Sequence edits in a nanobody against a Lactococcus transcriptional regulator

The target is a helix-turn-helix transcriptional regulator from Lactococcus.

Target sequence: MESFSERLIYLRNSHNLTPKEVREAMELSPATYSRYEKGLRVPNNEMILNFAMFYEVSPMYMLGFSHLQNGEDFLLDVLEEIESEDTPEGLKAKYALKEYRKKFAE

Starting nanobody, numbered sequentially rather than by an antibody scheme: QVQLVESGGGLVQVGGSLRLSCVVSGSITRLFHVGWYRQAPGKRREMVADITSLGTINYAGSVKGRFTISRDNAKKTSYLQMNNVKPEDTGVYYCRLGKYPDYWGQGTQVTVSS

The two are predicted to dock like this:
Amino acid sequence: MESFSERLIYLRNSHNLTPKEVREAMELSPATYSRYEKGLRVPNNEMILNFAMFYEVSPMYMLGFSHLQNGEDFLLDVLEEIESEDTPEGLKAKYALKEYRKKFAE
Amino acid sequence: QVQLVESGGGLVQVGGSLRLSCVVSGSITRLFHVGWYRQAPGKRREMVADITSLGTINYAGSVKGRFTISRDNAKKTSYLQMNNVKPEDTGVYYCRLGKYPDYWGQGTQVTVSS
């Protein structure tokens, strides 16, 4: 799974933005933003939500729990990963996916 | 964690004007992508206008030239200025913040009297 800093750089480049444009939109100092991109600092949950809202991607994508940027695909991906585990959580995920697929065949 | 409250709806005469507001509270520092949608009785909810994270503004063809969307990040508020309203503008107006995830307000009723 790509690191948070790698995902941040990927999103900025794919939107053709400079570091300055991003840090100004996020109201961050140059030093703070640079540390995020270099992997020297991990943002708190509020900041992660704000990056996700800025780039219009799922917060779970920003956190590295999904390779999918949109929310529904992300949730299904997480459930499918968990269902492979031989745990109580895995059994709950299997049931949830079964009910979802039965009701929403898309 | 994030809440949206619309206000400013009500009764307005054809050709009149109305200003809707959407106030956002919670752990969002700015209104990045914000939009206004409406739903008339018996119809699907439709986009009226939005402002993307990078500042691009889009309007539905039916309101272009009559409605103006704006946002004020200092107040965490979006506005929809409705001018020269028509009967087909009647409906419940909702603000939407974001896409994935998205957040919706509860809506405000706009009724255009003929």

All structures and effects on binding are computed predictions, not measurements.

The first candidate combines T29V and F32L in CDR1 with L97G in CDR3, and predicted binding is weaker than for the starting nanobody. Neither sequence is placed reliably on the target, so no contacts explain the difference. The starting nanobody remains the parent sequence.

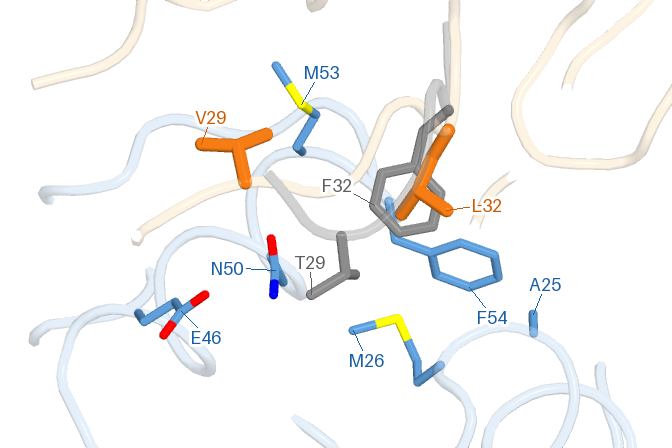
F32L and T29V with target Met26, Asn50, Met53 and Phe54; old side chains are gray, new ones orange and target residues blue. In every panel, a dashed line is a polar contact in that particular model; the discussion ignores those that don't recur across predictions.

With T29S and H33Y, both in CDR1, predicted affinity is essentially unchanged. A smaller hydroxyl side chain and a larger aromatic one leave the binding mode as uncertain as before, and neither edit is kept.

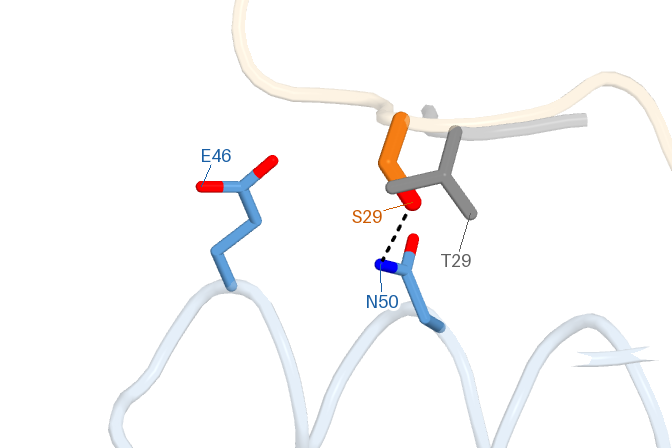
T29S with target Glu46 and Asn50.

The single CDR1 edit T29P is predicted to bind more tightly. Where the threonine version had no dependable placement, binder Pro29 now rests against target Met26, Asn50, Met53 and Phe54, a largely hydrophobic patch on helices. Proline offers a compact nonpolar ring and restricts the backbone, so it may both fit this patch and hold the loop in shape. This candidate becomes the parent sequence.

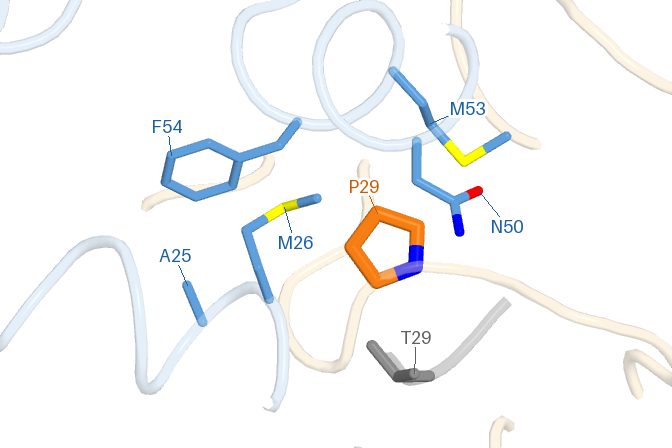
T29P with target Met26, Asn50, Met53 and Phe54, the old binder superimposed on the new pose.

Adding T52E in CDR2 with Y100F and P101D in CDR3 has a positive predicted effect. Binder Tyr100 lay against target Gly71, whereas Phe100 covers the loop residues Glu56, Val57, Ser58 and Asn70. Binder residue 101 shifts from target Pro59 to Met53, and binder Ser53 gains packing with target Glu56. Binder Glu52, however, puts a negative charge near Glu56, which threonine only grazed. Better CDR3 packing may outweigh that repulsion, though the edits are not separated here. All three are carried forward.

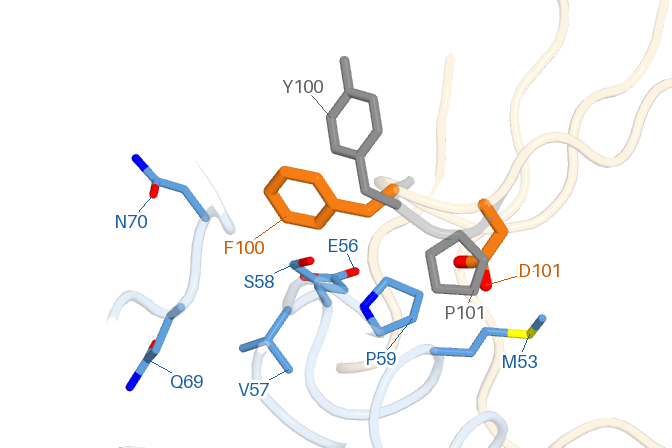
Y100F and P101D with target Met53, Glu56, Val57, Ser58, Pro59 and Asn70.

A candidate with S27E in CDR1 and L97P and F100I in CDR3 is far inferior by the score, and its position on the target becomes uncertain. In the parent sequence, Ser27 hydrogen-bonds to target Asn50, Leu97 lightly touches target Met53, and Phe100 lies along the Glu56 loop. A longer acidic side chain, a backbone constraint or the missing aromatic ring could each be responsible. The edits are discarded.

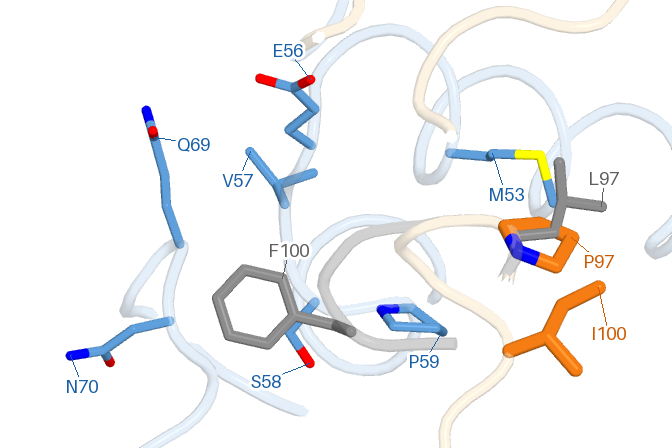
F100I and L97P with target Met53, Glu56, Val57, Ser58 and Asn70, the variant overlaid on the earlier pose.

Predicted binding holds about level with I28L in CDR1 and F100Y in CDR3. Binder Ile28 packed against target Met53, while leucine only brushes Glu27, Asn50 and Met53. Tyr100 keeps the partners of phenylalanine and adds target Gly71, and a salt bridge from binder Lys76 to target Glu27 disappears. These conservative edits seem tolerated together, but the parent sequence stays.

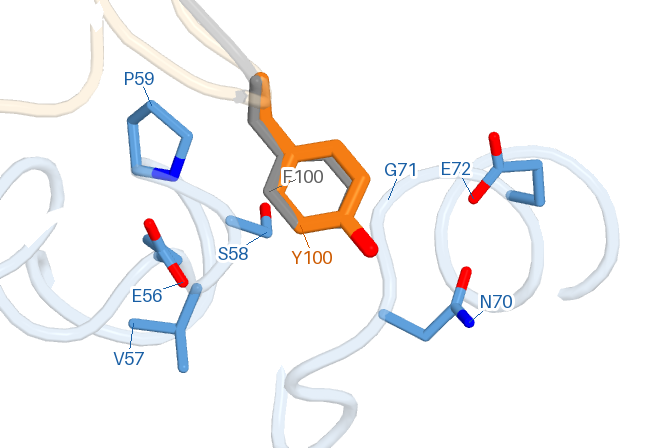
F100Y with target Glu56, Val57, Ser58, Asn70 and Gly71.

L31G, E52D and F100P, one in each CDR, give much lower predicted affinity and no reliable complex. Glycine removes the binder side chain that lay against target Ala25 and Phe54, and proline replaces the broad ring at position 100. Aspartate retains the negative charge that sat near target Glu56. Lost nonpolar surface is a plausible cause, though no single edit can be blamed, and none is retained.

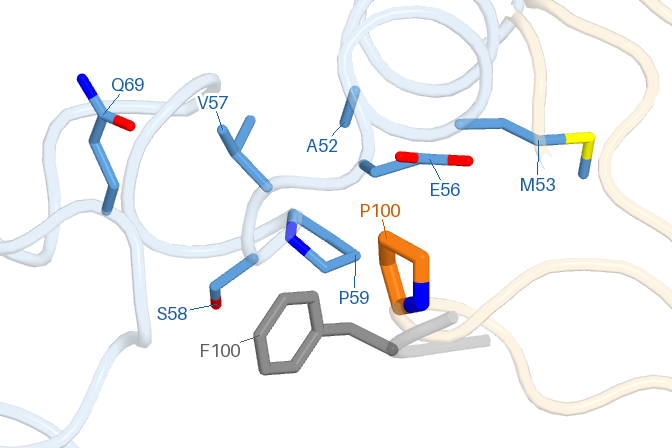
F100P with target Met53, Glu56, Val57 and Ser58, the variant overlaid on the earlier pose.

The pair P29Y and S53L is predicted to bind far more weakly, with no settled orientation. Tyrosine may be too bulky for the patch that binder Pro29 occupies. In CDR2, binder Ser53 hydrogen-bonded to the backbone of target Met53 and Phe54 and to Glu56, and leucine has no hydroxyl for such bonds. Either change could be costly, and both are dropped.

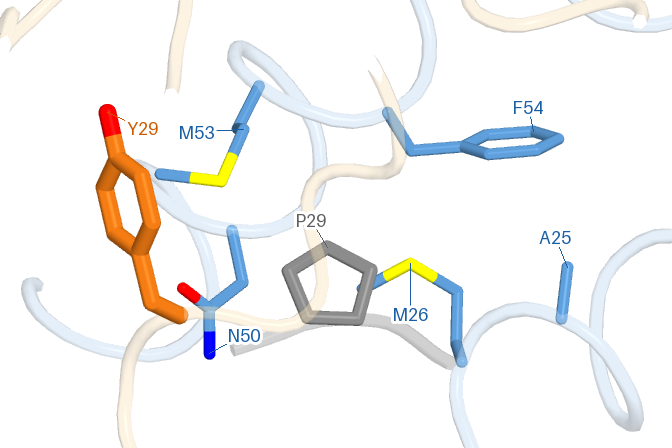
P29Y with target Met26, Asn50, Met53 and Phe54, the variant overlaid on the earlier pose.

For P29T with F100Y, the predicted effect is strongly negative. The model no longer places the binder with confidence, leaving the former contacts of both positions unsupported. Because Tyr100 was tolerated alongside I28L, the return to threonine at binder position 29 is the likelier cause. The parent sequence is unchanged.

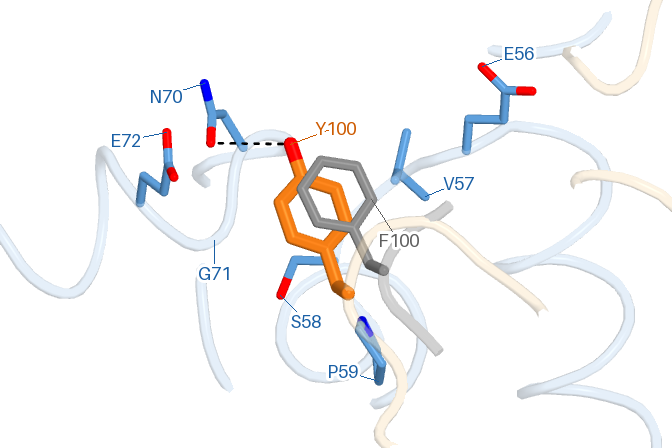
F100Y with target Glu56, Val57, Ser58, Asn70 and Gly71.

Combining P29S with the CDR3 edits K99P and F100Y makes predicted binding much weaker. No dependable binding mode remains. Serine lacks the nonpolar ring of binder Pro29, and K99P removes a positively charged side chain that lay against target Glu56 while constraining CDR3. Both may contribute, and the candidate is set aside.

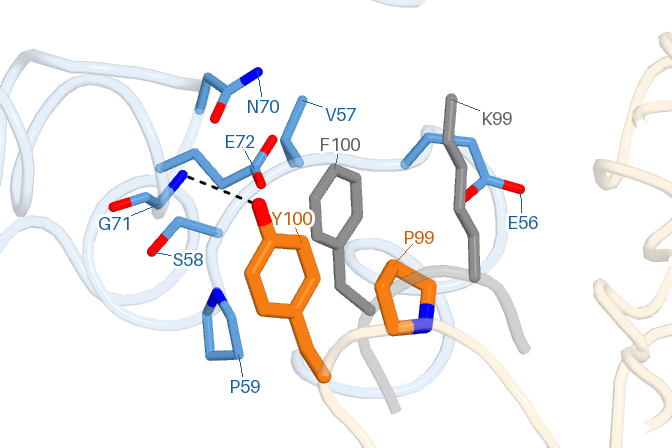
F100Y and K99P with target Glu56, Val57, Ser58 and Asn70.

R30L and H33R, both in CDR1, yield higher predicted affinity. Binder Leu30 keeps the backbone hydrogen bond to target Ala25 and the packing with Ala25 and Glu27, so these contacts do not require arginine. At binder position 33, histidine's hydrogen bond to target Glu56 gives way to a salt bridge from arginine, although the bridge between binder Lys76 and target Glu27 is lost. The new charge pair is a plausible source of the gain, but Leu30 may share in it. Both edits enter the parent sequence.

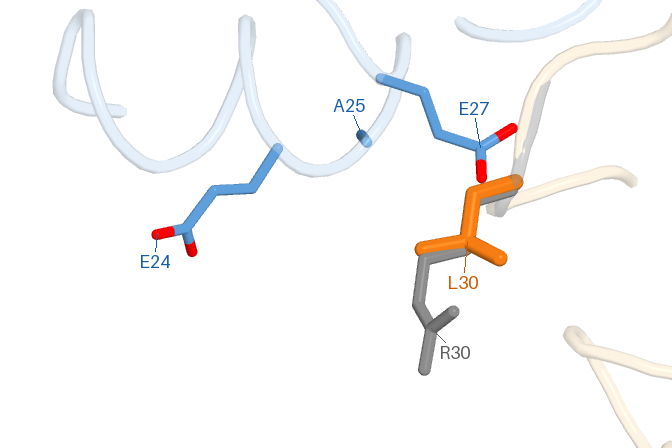
R30L with target Glu24, Ala25 and Glu27.

F100W alone leaves predicted binding about the same. The binder's tryptophan still packs against target Val57, Ser58 and Asn70, reaches Gly71 and Glu72, and trades packing with Glu56 for a hydrogen bond to its backbone. This loop surface appears to accept different aromatic rings without rewarding extra size. Phe100 is retained.

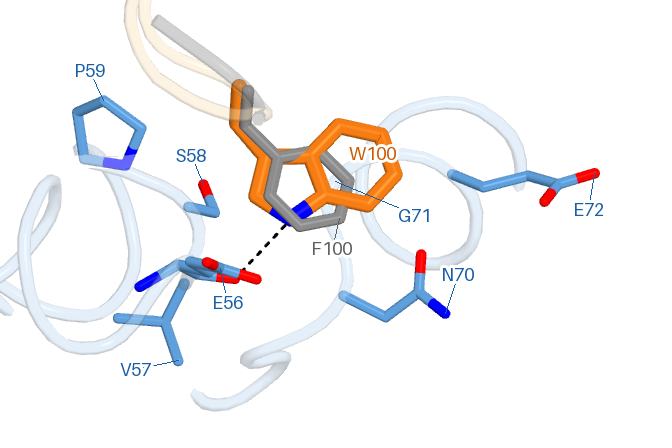
F100W with target Glu56, Val57, Ser58, Asn70, Gly71 and Glu72.

With P29G as its only edit, a candidate is predicted to bind much more weakly. Glycine makes no persistent contact with the patch that proline covered. Binder Ser27 also loses target Glu46 and Asn50, and binder Leu30 loses its backbone bond to target Ala25. New contacts from binder Phe32 to target Met53 and Phe54, and from binder Ser53 to the target Met53 backbone, do not compensate. Pro29 stays, and these wider losses suggest that it positions its CDR1 neighbors as well as packing directly.

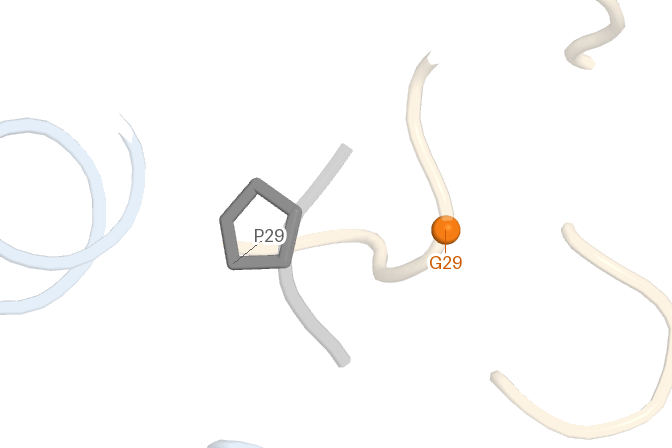
P29G, with the old binder superimposed on the new pose and no target residue near enough to draw.

The reversion D101P in CDR3 is inferior by the score. Binder residue 101 moves from target Met53 back to Pro59, and the adjacent Phe100 gives up target Glu56, Val57 and Asn70 while gaining Gly71. This largely reverses the earlier CDR3 shift, suggesting that Asp101 helps by letting the loop seat its aromatic ring, rather than through a charge pair. Aspartate is kept.

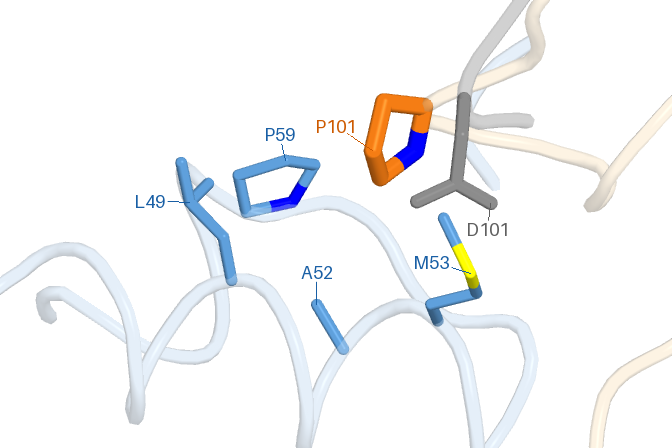
D101P with target Leu49, Ala52, Met53 and Pro59.

Predicted affinity is far lower with I28Y, P29S and F100A, and the complex is no longer well defined. The edits enlarge the binder side chain touching target Met53, remove the proline beside it, and cut the ring on the Glu56 loop down to a methyl group. Losing proline could suffice, but the contributions cannot be separated. None is adopted.

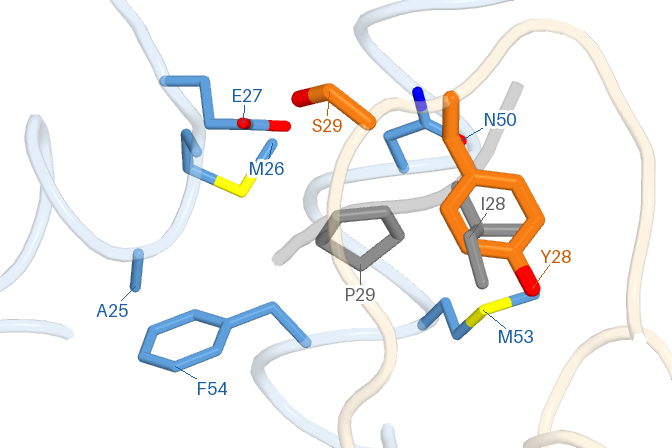
P29S and I28Y with target Met26, Asn50, Met53 and Phe54, the variant overlaid on the earlier pose.

P29S, F100Y and D101G together have a large negative predicted effect, again without a trustworthy placement. Glycine removes the binder side chain that met target Met53 and may loosen CDR3. The result also fits the sharp decline seen in every candidate that replaces binder Pro29. The parent sequence stands.

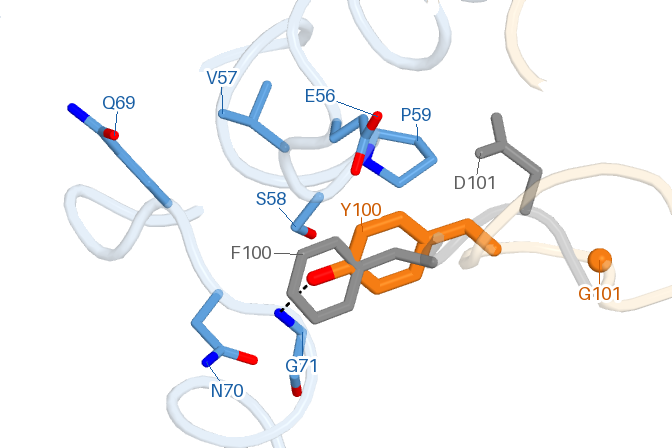
F100Y and D101G with target Glu56, Val57, Ser58, Asn70 and Gly71.

The CDR1 edit R33Q makes predicted binding much weaker. The binder's glutamine still touches target Glu56 but, being neutral, cannot form the salt bridge. Packing of binder Ser53 with Glu56 and of binder Asp101 with target Met53 is also lost. Arginine probably secures this region, and may offset the nearby negative charge of binder Glu52, so it is retained.

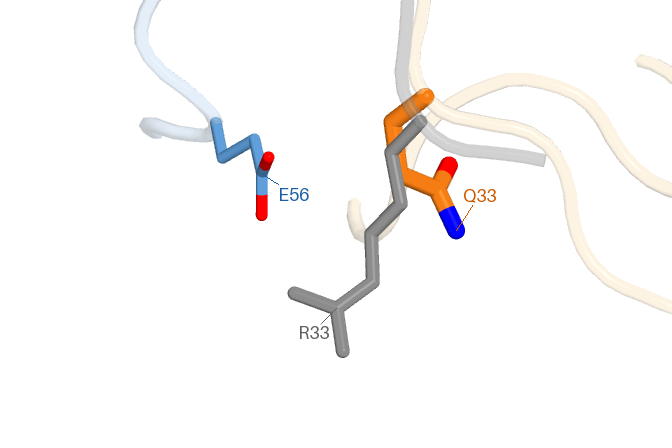
R33Q with target Glu56.

The best design overall carries T29P, R30L, H33R, T52E, Y100F and P101D. Its predicted binding is far stronger than that of the starting nanobody, and its interface is modelled with confidence.

Final sequence: QVQLVESGGGLVQVGGSLRLSCVVSGSIPLLFRVGWYRQAPGKRREMVADIESLGTINYAGSVKGRFTISRDNAKKTSYLQMNNVKPEDTGVYYCRLGKFDDYWGQGTQVTVSS

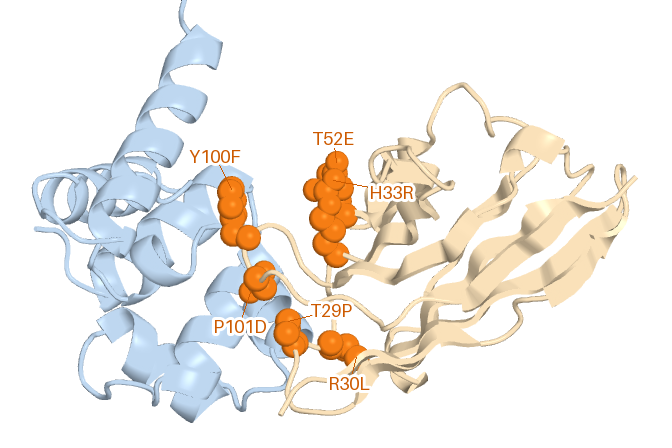
The whole final complex, with the target pale blue, the binder pale orange and side chains that differ from the start as orange spheres.

The predictions favor a binder that covers the target's helical patch around Met26, Met53 and Phe54 while engaging the loop at Glu56. On the binder, they call most clearly for compact, rigid proline at position 29 and positively charged arginine at 33. Position 100 suits an aromatic ring, with phenylalanine, tryptophan and apparently tyrosine comparable, and aspartate is preferred to proline at 101. Supporting contacts, not tested singly, come from small hydroxyl side chains at 27 and 53, nonpolar side chains at 28, 31, 54 and 97, and backbone bonds from 30 and 31 to target Ala25. Binder Glu52 has no demonstrated benefit of its own and sits near a like charge. The predictions argue against replacing Pro29, exchanging Arg33 for neutral glutamine or returning proline to 101, and, less certainly, against removing the ring at 100 or the hydroxyl at 53.